# A minibinder against the sulfurtransferase subunit TusB

The target is the sulfurtransferase complex subunit TusB from Corallincola: MKPLIILSEPLPAATATSLPSDSTLLLRAEACLMLHQPDQYAWLTQHSGECLVLADDATARGVRSGSQDFHLITMDEMVDLTLTHQPVISW

The starting design is a 65-residue minibinder: NNYRLVVLYDKDGVPLLLFDSFDPKNIKLIVSKLEKFAKEHGYSVKVFTLEEAKKNFPEYKSDYR

Folding the sequences together gives this model.
């Protein structure tokens, strides 16, 4: 079962190198701000695992739609993911 | 304020998952789903106010704290 890594703040590219390459990423809270700085956080689009974004947190920060590289999910979906992934790590 | 931290504990009282929000609708949803899951697995759920969350989980990072 793939790891789920929950990011609640922006993560620099240098630190991102320690993420499991096949992990599913979930951006919430201030981590959603990375989507406004795609050059600084280009590592997000280079991550091989799925990149998910909590819609309510993204909308609060001016991100209203997903893209080919990341998908908006609801809080209901986030809870389901945390209950069906192992391990769940809040970075 | 409406901040709540919802924590799912395993059978041994070890925290497994933490969720927070300022939105009462989200808190209701989280509690409902986690209590159902906890009942099925013999786990437990506890809900904390902001001040309780600061005392019990001071290192938990959140947009809302």
């Amino acid at each position: 079962m793939k790891p789920l890594i929950i990011l609640s703040e922006p993560l620099p590219a240098a630190t991102a190198t320690s993420l499991p390459s096949d992990s599913t990423l979930l951006l919430r809270a201030e981590a959603c701000l990375m989507l406004h700085q795609p050059d600084q956080y280009a590592w997000l689009t280079q991550h091989s695992g799925e990149c998910l974004v909590l819609a309510d947190d993204a909308t609060a920060r001016g991100v209203r739609s997903g893209s080919q590289d990341f998908h908006l999910i609801t809080m209901d979906e986030m809870v389901d993911l945390t209950l069906t992934h192992q391990p769940v790590i809040s970075w | 304020n409406n901040y709540r931290l919802v924590v799912l504990y395993d059978k041994d009282g070890v925290p497994l998952l933490l969720f927070d929000s300022f939105d009462p609708k989200n808190i209701k949803l989280i509690v409902s789903k986690l209590e159902k899951f906890a009942k099925e697995h013999g786990y437990s759920v506890k809900v904390f106010t902001l001040e309780e969350a600061k005392k019990n989980f001071p290192e938990y990072k959140s947009d809302y704290r």

The site centers on a helical stretch of TusB that displays M75, M78, V79, T82 and L83 alongside the acidic D76 and D80. Nearby lie its strand residues V88 and S90, the terminal W91, and a polar flank that includes R28 and D56. The binder meets this surface with its second strand, first helix and C-terminal loop.

Every structure and every verdict on binding here is predicted, and none has been measured. Each round alters the best design so far, the incumbent, and is compared with it.

## The terminal loop and the helix face

Round 1 makes the change D63P, which scores below the incumbent. In the binder's terminal loop, D63 rests against target A29 and forms a salt bridge with target R61. Proline cannot supply that charge, though the variant has no reliable placement from which to confirm a cause.

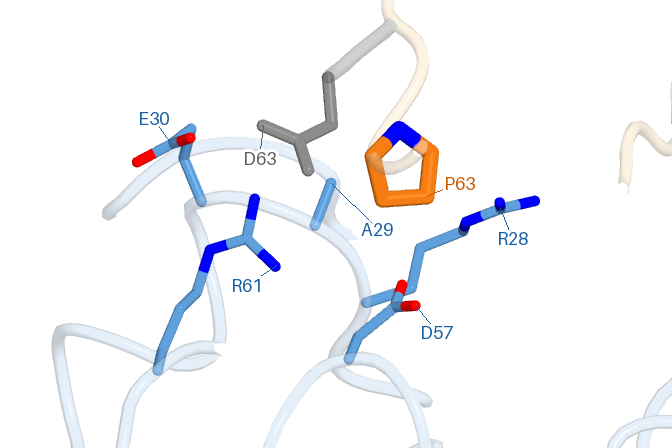
D63P near target R28, A29, E30, D57 and R61, with the old side chain in gray, the new one in orange and target residues in blue. In every panel, a dashed line is a polar contact in that particular model; a bond that most other predictions lack is treated as absent in the text.

L29H, in round 2, also scores lower. The leucine, on the binder's first helix, lies against target M75 and D76, whereas the histidine variant cannot be placed with confidence. A polar ring is probably a poorer partner for methionine than an aliphatic side chain.

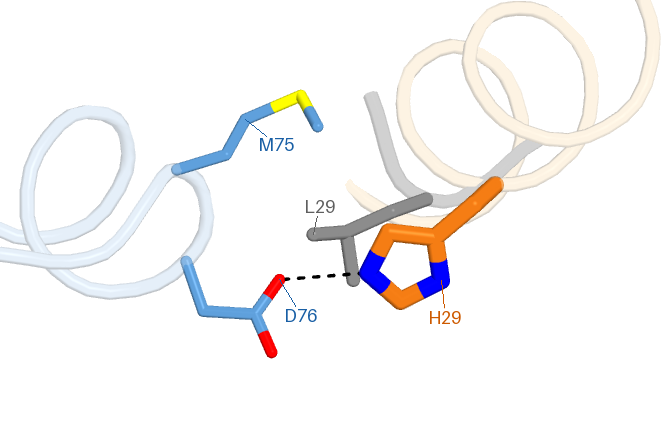
L29H beside target M75 and D76.

Round 3 tries K33T and falls far below the incumbent. From the same helix, K33 lays its hydrocarbon stem against target D76 and V79 and forms salt bridges with D76 and D80. Threonine has neither the reach nor the charge, which plausibly explains why no dependable complex emerges.

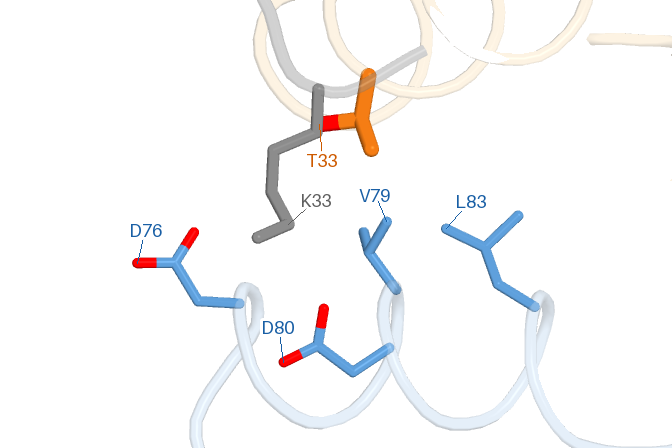
K33T with target D76, V79, D80 and L83.

## The strand and the polar flank

In round 4, F19W and Y64V together score below the incumbent. F19, on the binder's second strand, covers target M78, V79 and T82, while Y64 in the terminal loop hydrogen-bonds to target D57. Tryptophan may crowd the former patch and valine cannot make the latter bond, but the binding mode is uncertain and neither change is isolated.

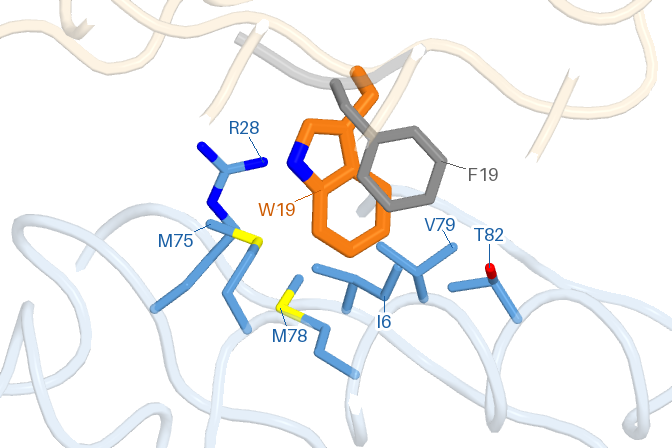
F19W among target I6, R28, M75, M78, V79 and T82.

Round 5 combines N26D, L29I and D63P, and the result scores above the incumbent, so all three are kept. On the helix, residue 26 stays against target M75 but trades its hydrogen bond to D56 for an apparently unfavorable approach to D57. I29 retains target M75 without D76, and P63 now rests on target S8.

Elsewhere, binder F19 reaches M75, binder K25 forms a salt bridge with D56, and binder Y64 hydrogen-bonds to R28. These gains may outweigh the losses, although no single change can be credited. Since D63P alone scored lower, its effect seems to depend on its companions, or to be offset by them.

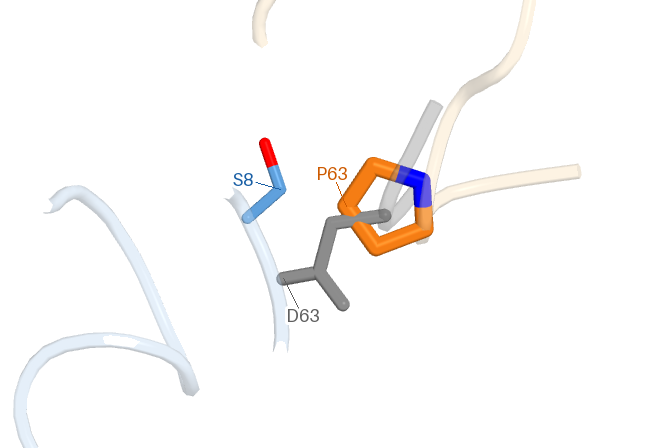
D63P near target S8, with the old binder laid onto the new pose.

## Around target L83 and T82

F37Y, the change in round 6, scores level with the incumbent and is not adopted. Either ring sits against target L83 from the binder's helix, so the added hydroxyl appears to matter little.

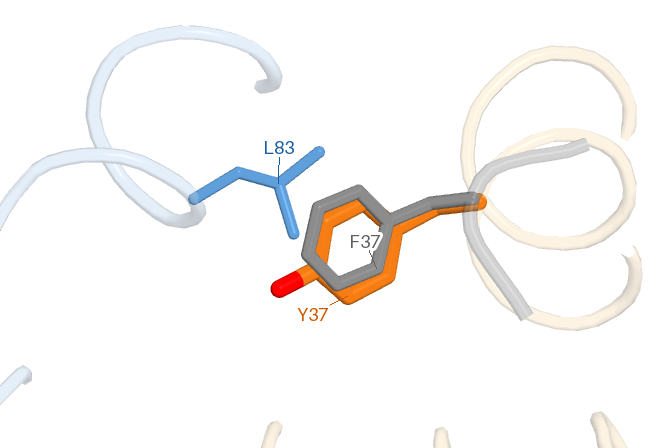
F37Y next to target L83.

With F22D, round 7 scores higher and supplies a new incumbent. This binder loop position makes no stable contact with the target as either residue. Binder Y64 now also leans on target R28, but the contacts offer no direct explanation for the gain.

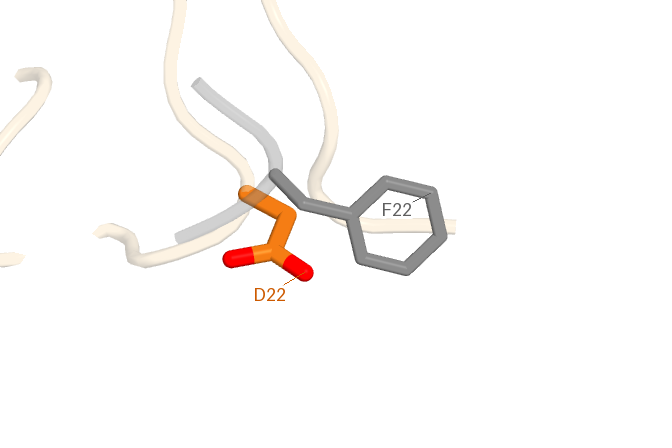
F22D, with no target residue close enough to be drawn.

Round 8 introduces F37Q, which scores far lower. The phenylalanine ring covers target L83, and with glutamine the binder has no well-defined position. Given that tyrosine is tolerated, the likely need is a broad nonpolar face against that leucine.

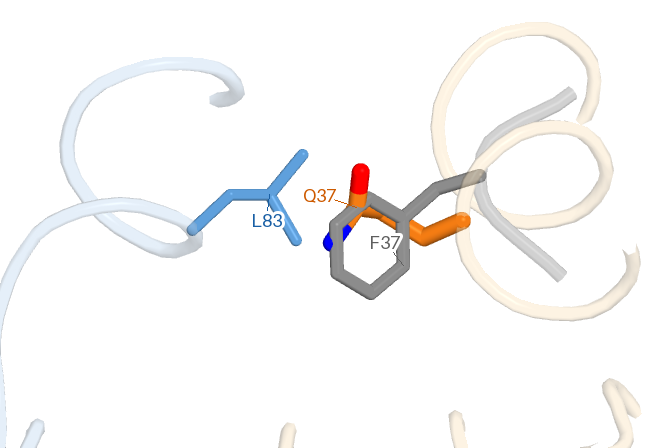
F37Q next to target L83.

L17F puts round 9 far below the incumbent. On the binder's second strand, L17 touches target T82 and V88; phenylalanine keeps these and adds L83. However, neighboring binder F19 loses target M75 and M78, suggesting that the larger ring pushes the strand out of its seat.

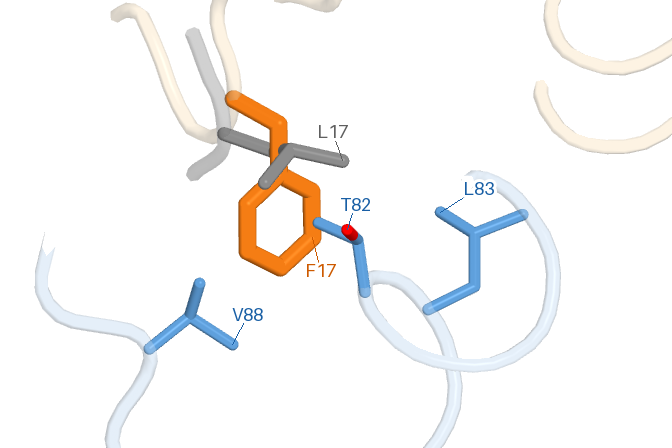
L17F against target T82, L83 and V88.

Round 10 joins L17Y, D20N and F37E, and it too scores far lower. No trustworthy complex is predicted, and each change has a possible cost. Tyrosine brings bulk to target T82 and V88, and glutamate replaces the ring on target L83 with a charge. Asparagine removes the salt bridge to target R28, a residue that binder D20 also engages through a backbone hydrogen bond. The blame cannot be apportioned.

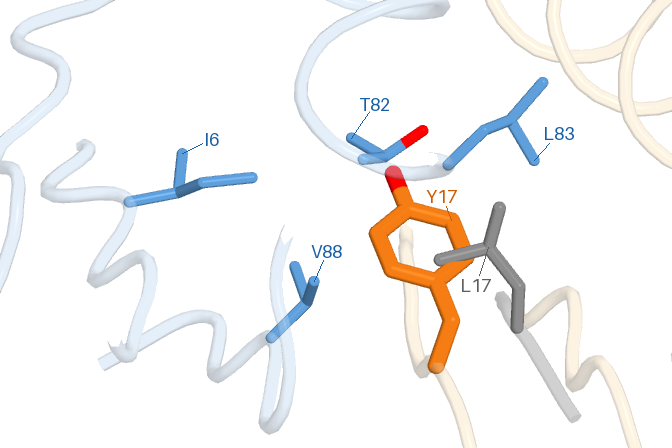
L17Y with target I6, T82, L83 and V88.

## Along the helix and across target M75

The D26S variant of round 11 scores below the incumbent. Both residues touch target M75, and serine removes the like charge that by now lies close to target D56. Relieving that repulsion might be expected to help, so the contacts leave this result unexplained.

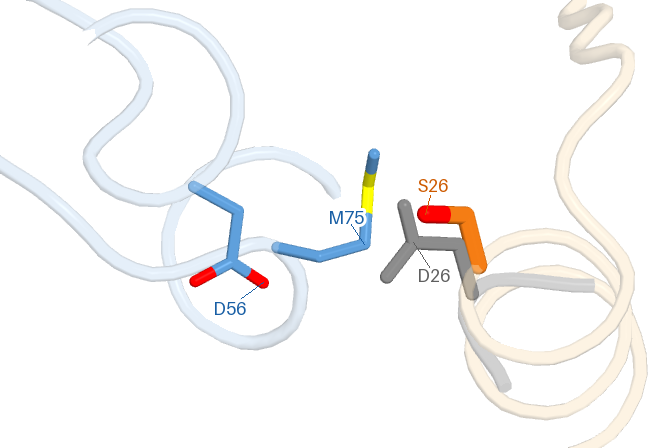
D26S beside target D56 and M75.

In round 12, E35R with F37Y scores above the incumbent, and both changes are carried forward. Y37 lies on target L83 just as phenylalanine does, while helix position 35 has no lasting target contact before or after. Because F37Y alone was neutral in an earlier background, E35R or the pairing is the likelier source, perhaps through the binder's overall charge or helix stability.

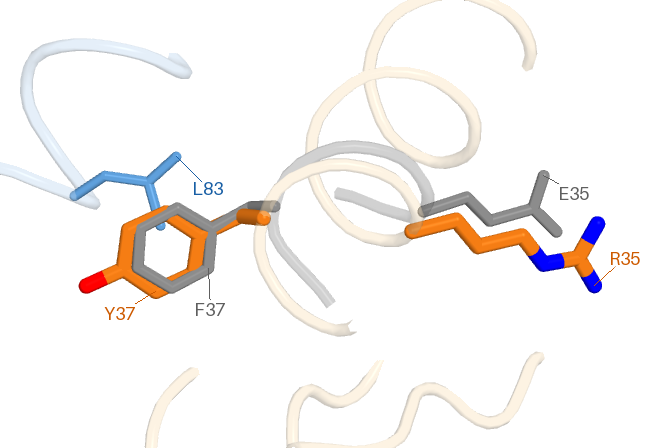
F37Y and E35R, with target L83.

Round 13 tests F19L, which scores higher and becomes the incumbent. Phenylalanine presses on target M75, M78, V79 and T82, whereas leucine only grazes R28, M78, V79 and T82. A smaller side chain may let the strand and helix settle more comfortably, an inference compatible with the lower score of the variant containing tryptophan.

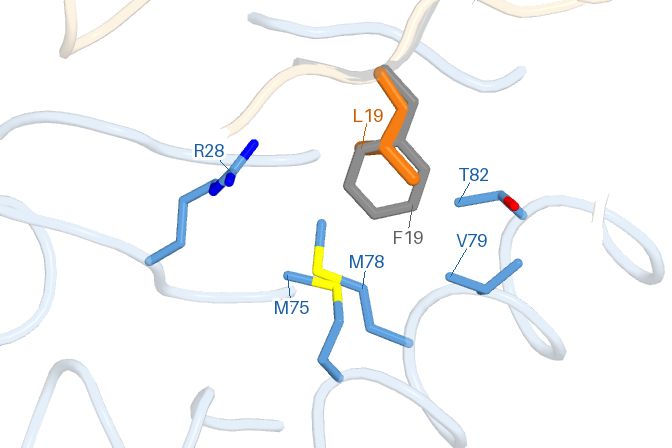
F19L among target R28, M75, M78, V79 and T82.

## From target R28 to the terminal strand

Y64Q leaves round 14 roughly even with the incumbent, which stays. Tyrosine leans on target R28 and hydrogen-bonds to it, while glutamine finds no steady partner. Binder K61 also loses target W91 and binder P63 loses target S8, although binder L19 gains firmer contact with T82. That so much can be shed suggests that these loop contacts are secondary.

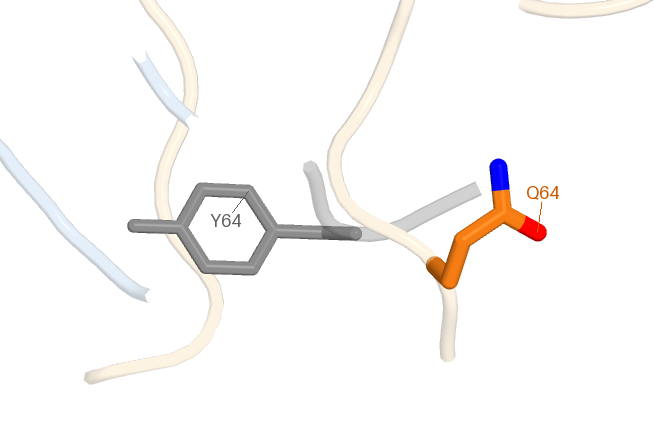
Y64Q, with the old binder laid onto the new pose and no target residue close enough to be drawn.

Round 15 brings together D20T, K33M and Y60H, and scores far below the incumbent. The binder adopts a different pose. T20 hydrogen-bonds through backbone to target S90 instead of holding R28, and M33 lies on target M75, away from D76, V79 and D80. Loop residue 60 shifts from brushing target S90 to brushing V88. Losing salt bridges on both sides of the site may be what lets the binder move, though the changes are not separated.

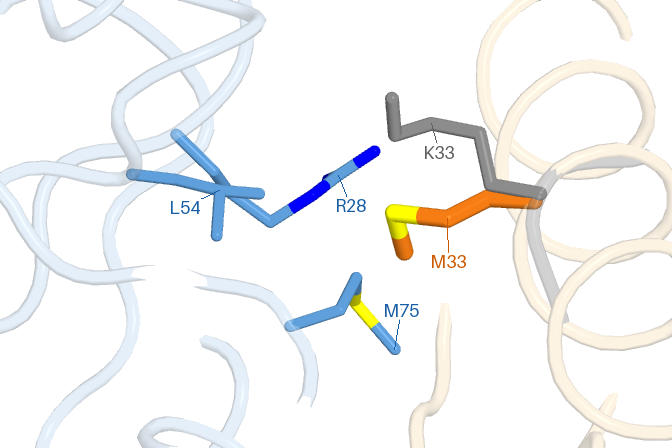
K33M with target R28, L54 and M75, the old binder laid onto the new pose.

L8P, K33V and K61R, made in round 16, score far lower as a group. The variant has no confidently predicted position. L8 only skims target L83, but proline could disrupt the binder's first strand. Valine cannot reproduce the salt bridges from K33 to target D76 and D80. Arginine keeps the charge with which K61 pairs with target E9, yet may fit differently at W91, where lysine touches the residue and hydrogen-bonds to its backbone. Any of these could contribute, with K33V suspect in light of round 3.

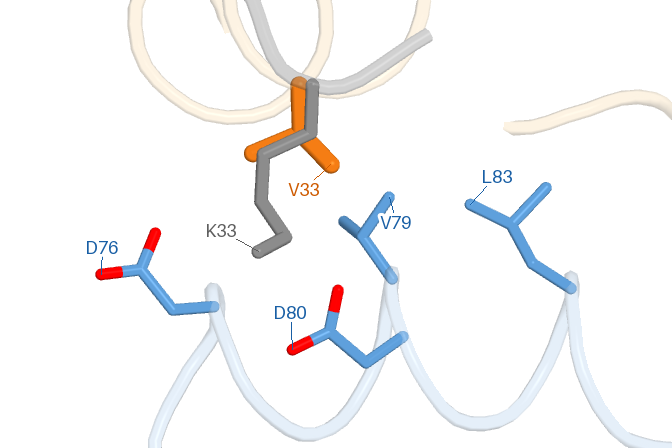
K33V with target D76, V79, D80 and L83.

Round 17 makes the change L17V, which scores above the incumbent and is kept. Valine holds target T82 but no longer reaches V88, and binder K61 loses its hydrogen bond to the backbone of target W91. A compact, β-branched residue suits a strand and may fit this space better, consistent with the poor showing of both variants carrying aromatics here.

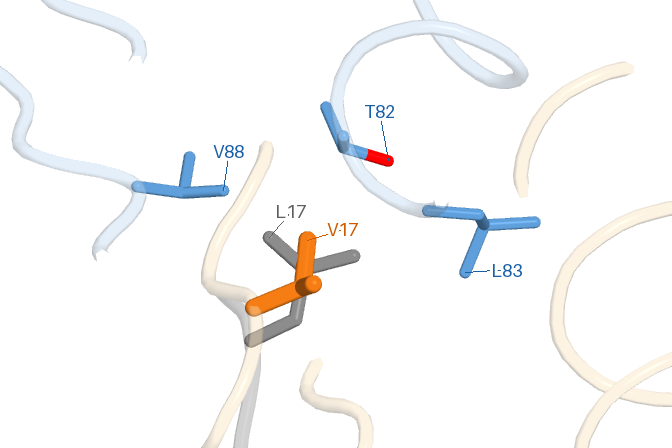
L17V against target T82, L83 and V88.

## The interface as a whole

The best design carries L17V, F19L, F22D, N26D, L29I, E35R, F37Y and D63P. It scores far above the start, and its interface is predicted with confidence.

Its sequence is: NNYRLVVLYDKDGVPLVLLDSDDPKDIKIIVSKLRKYAKEHGYSVKVFTLEEAKKNFPEYKSPYR

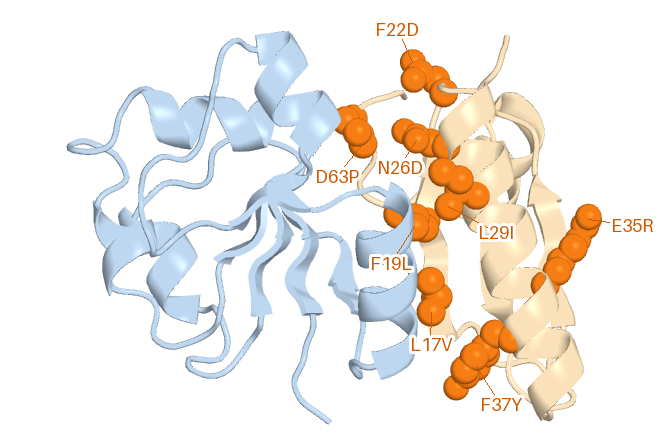
The final complex, with the target in pale blue, the binder in pale orange and the side chains that differ from the start as orange spheres.

The predictions favor a binder helix that covers the nonpolar ridge of TusB, with I29 and I30 on target M75, L34 on target V79 and L83, and phenylalanine or tyrosine at position 37 over L83. The clearest charged requirement is K33, long enough to cross target V79 and pair with D76 and D80. Binder D20 opposite target R28 also looks worth keeping, although it is only ever replaced alongside other changes.

On the second strand, the predictions prefer modest aliphatic residues, valine at 17 and leucine at 19. They also favor aspartate at 22 and 26, for reasons the contacts do not reveal, while the terminal loop appears more forgiving, at least at position 64. The things to avoid are aromatic bulk at 17, histidine at 29, a short or uncharged residue at 33, and a polar side chain in place of the ring at 37.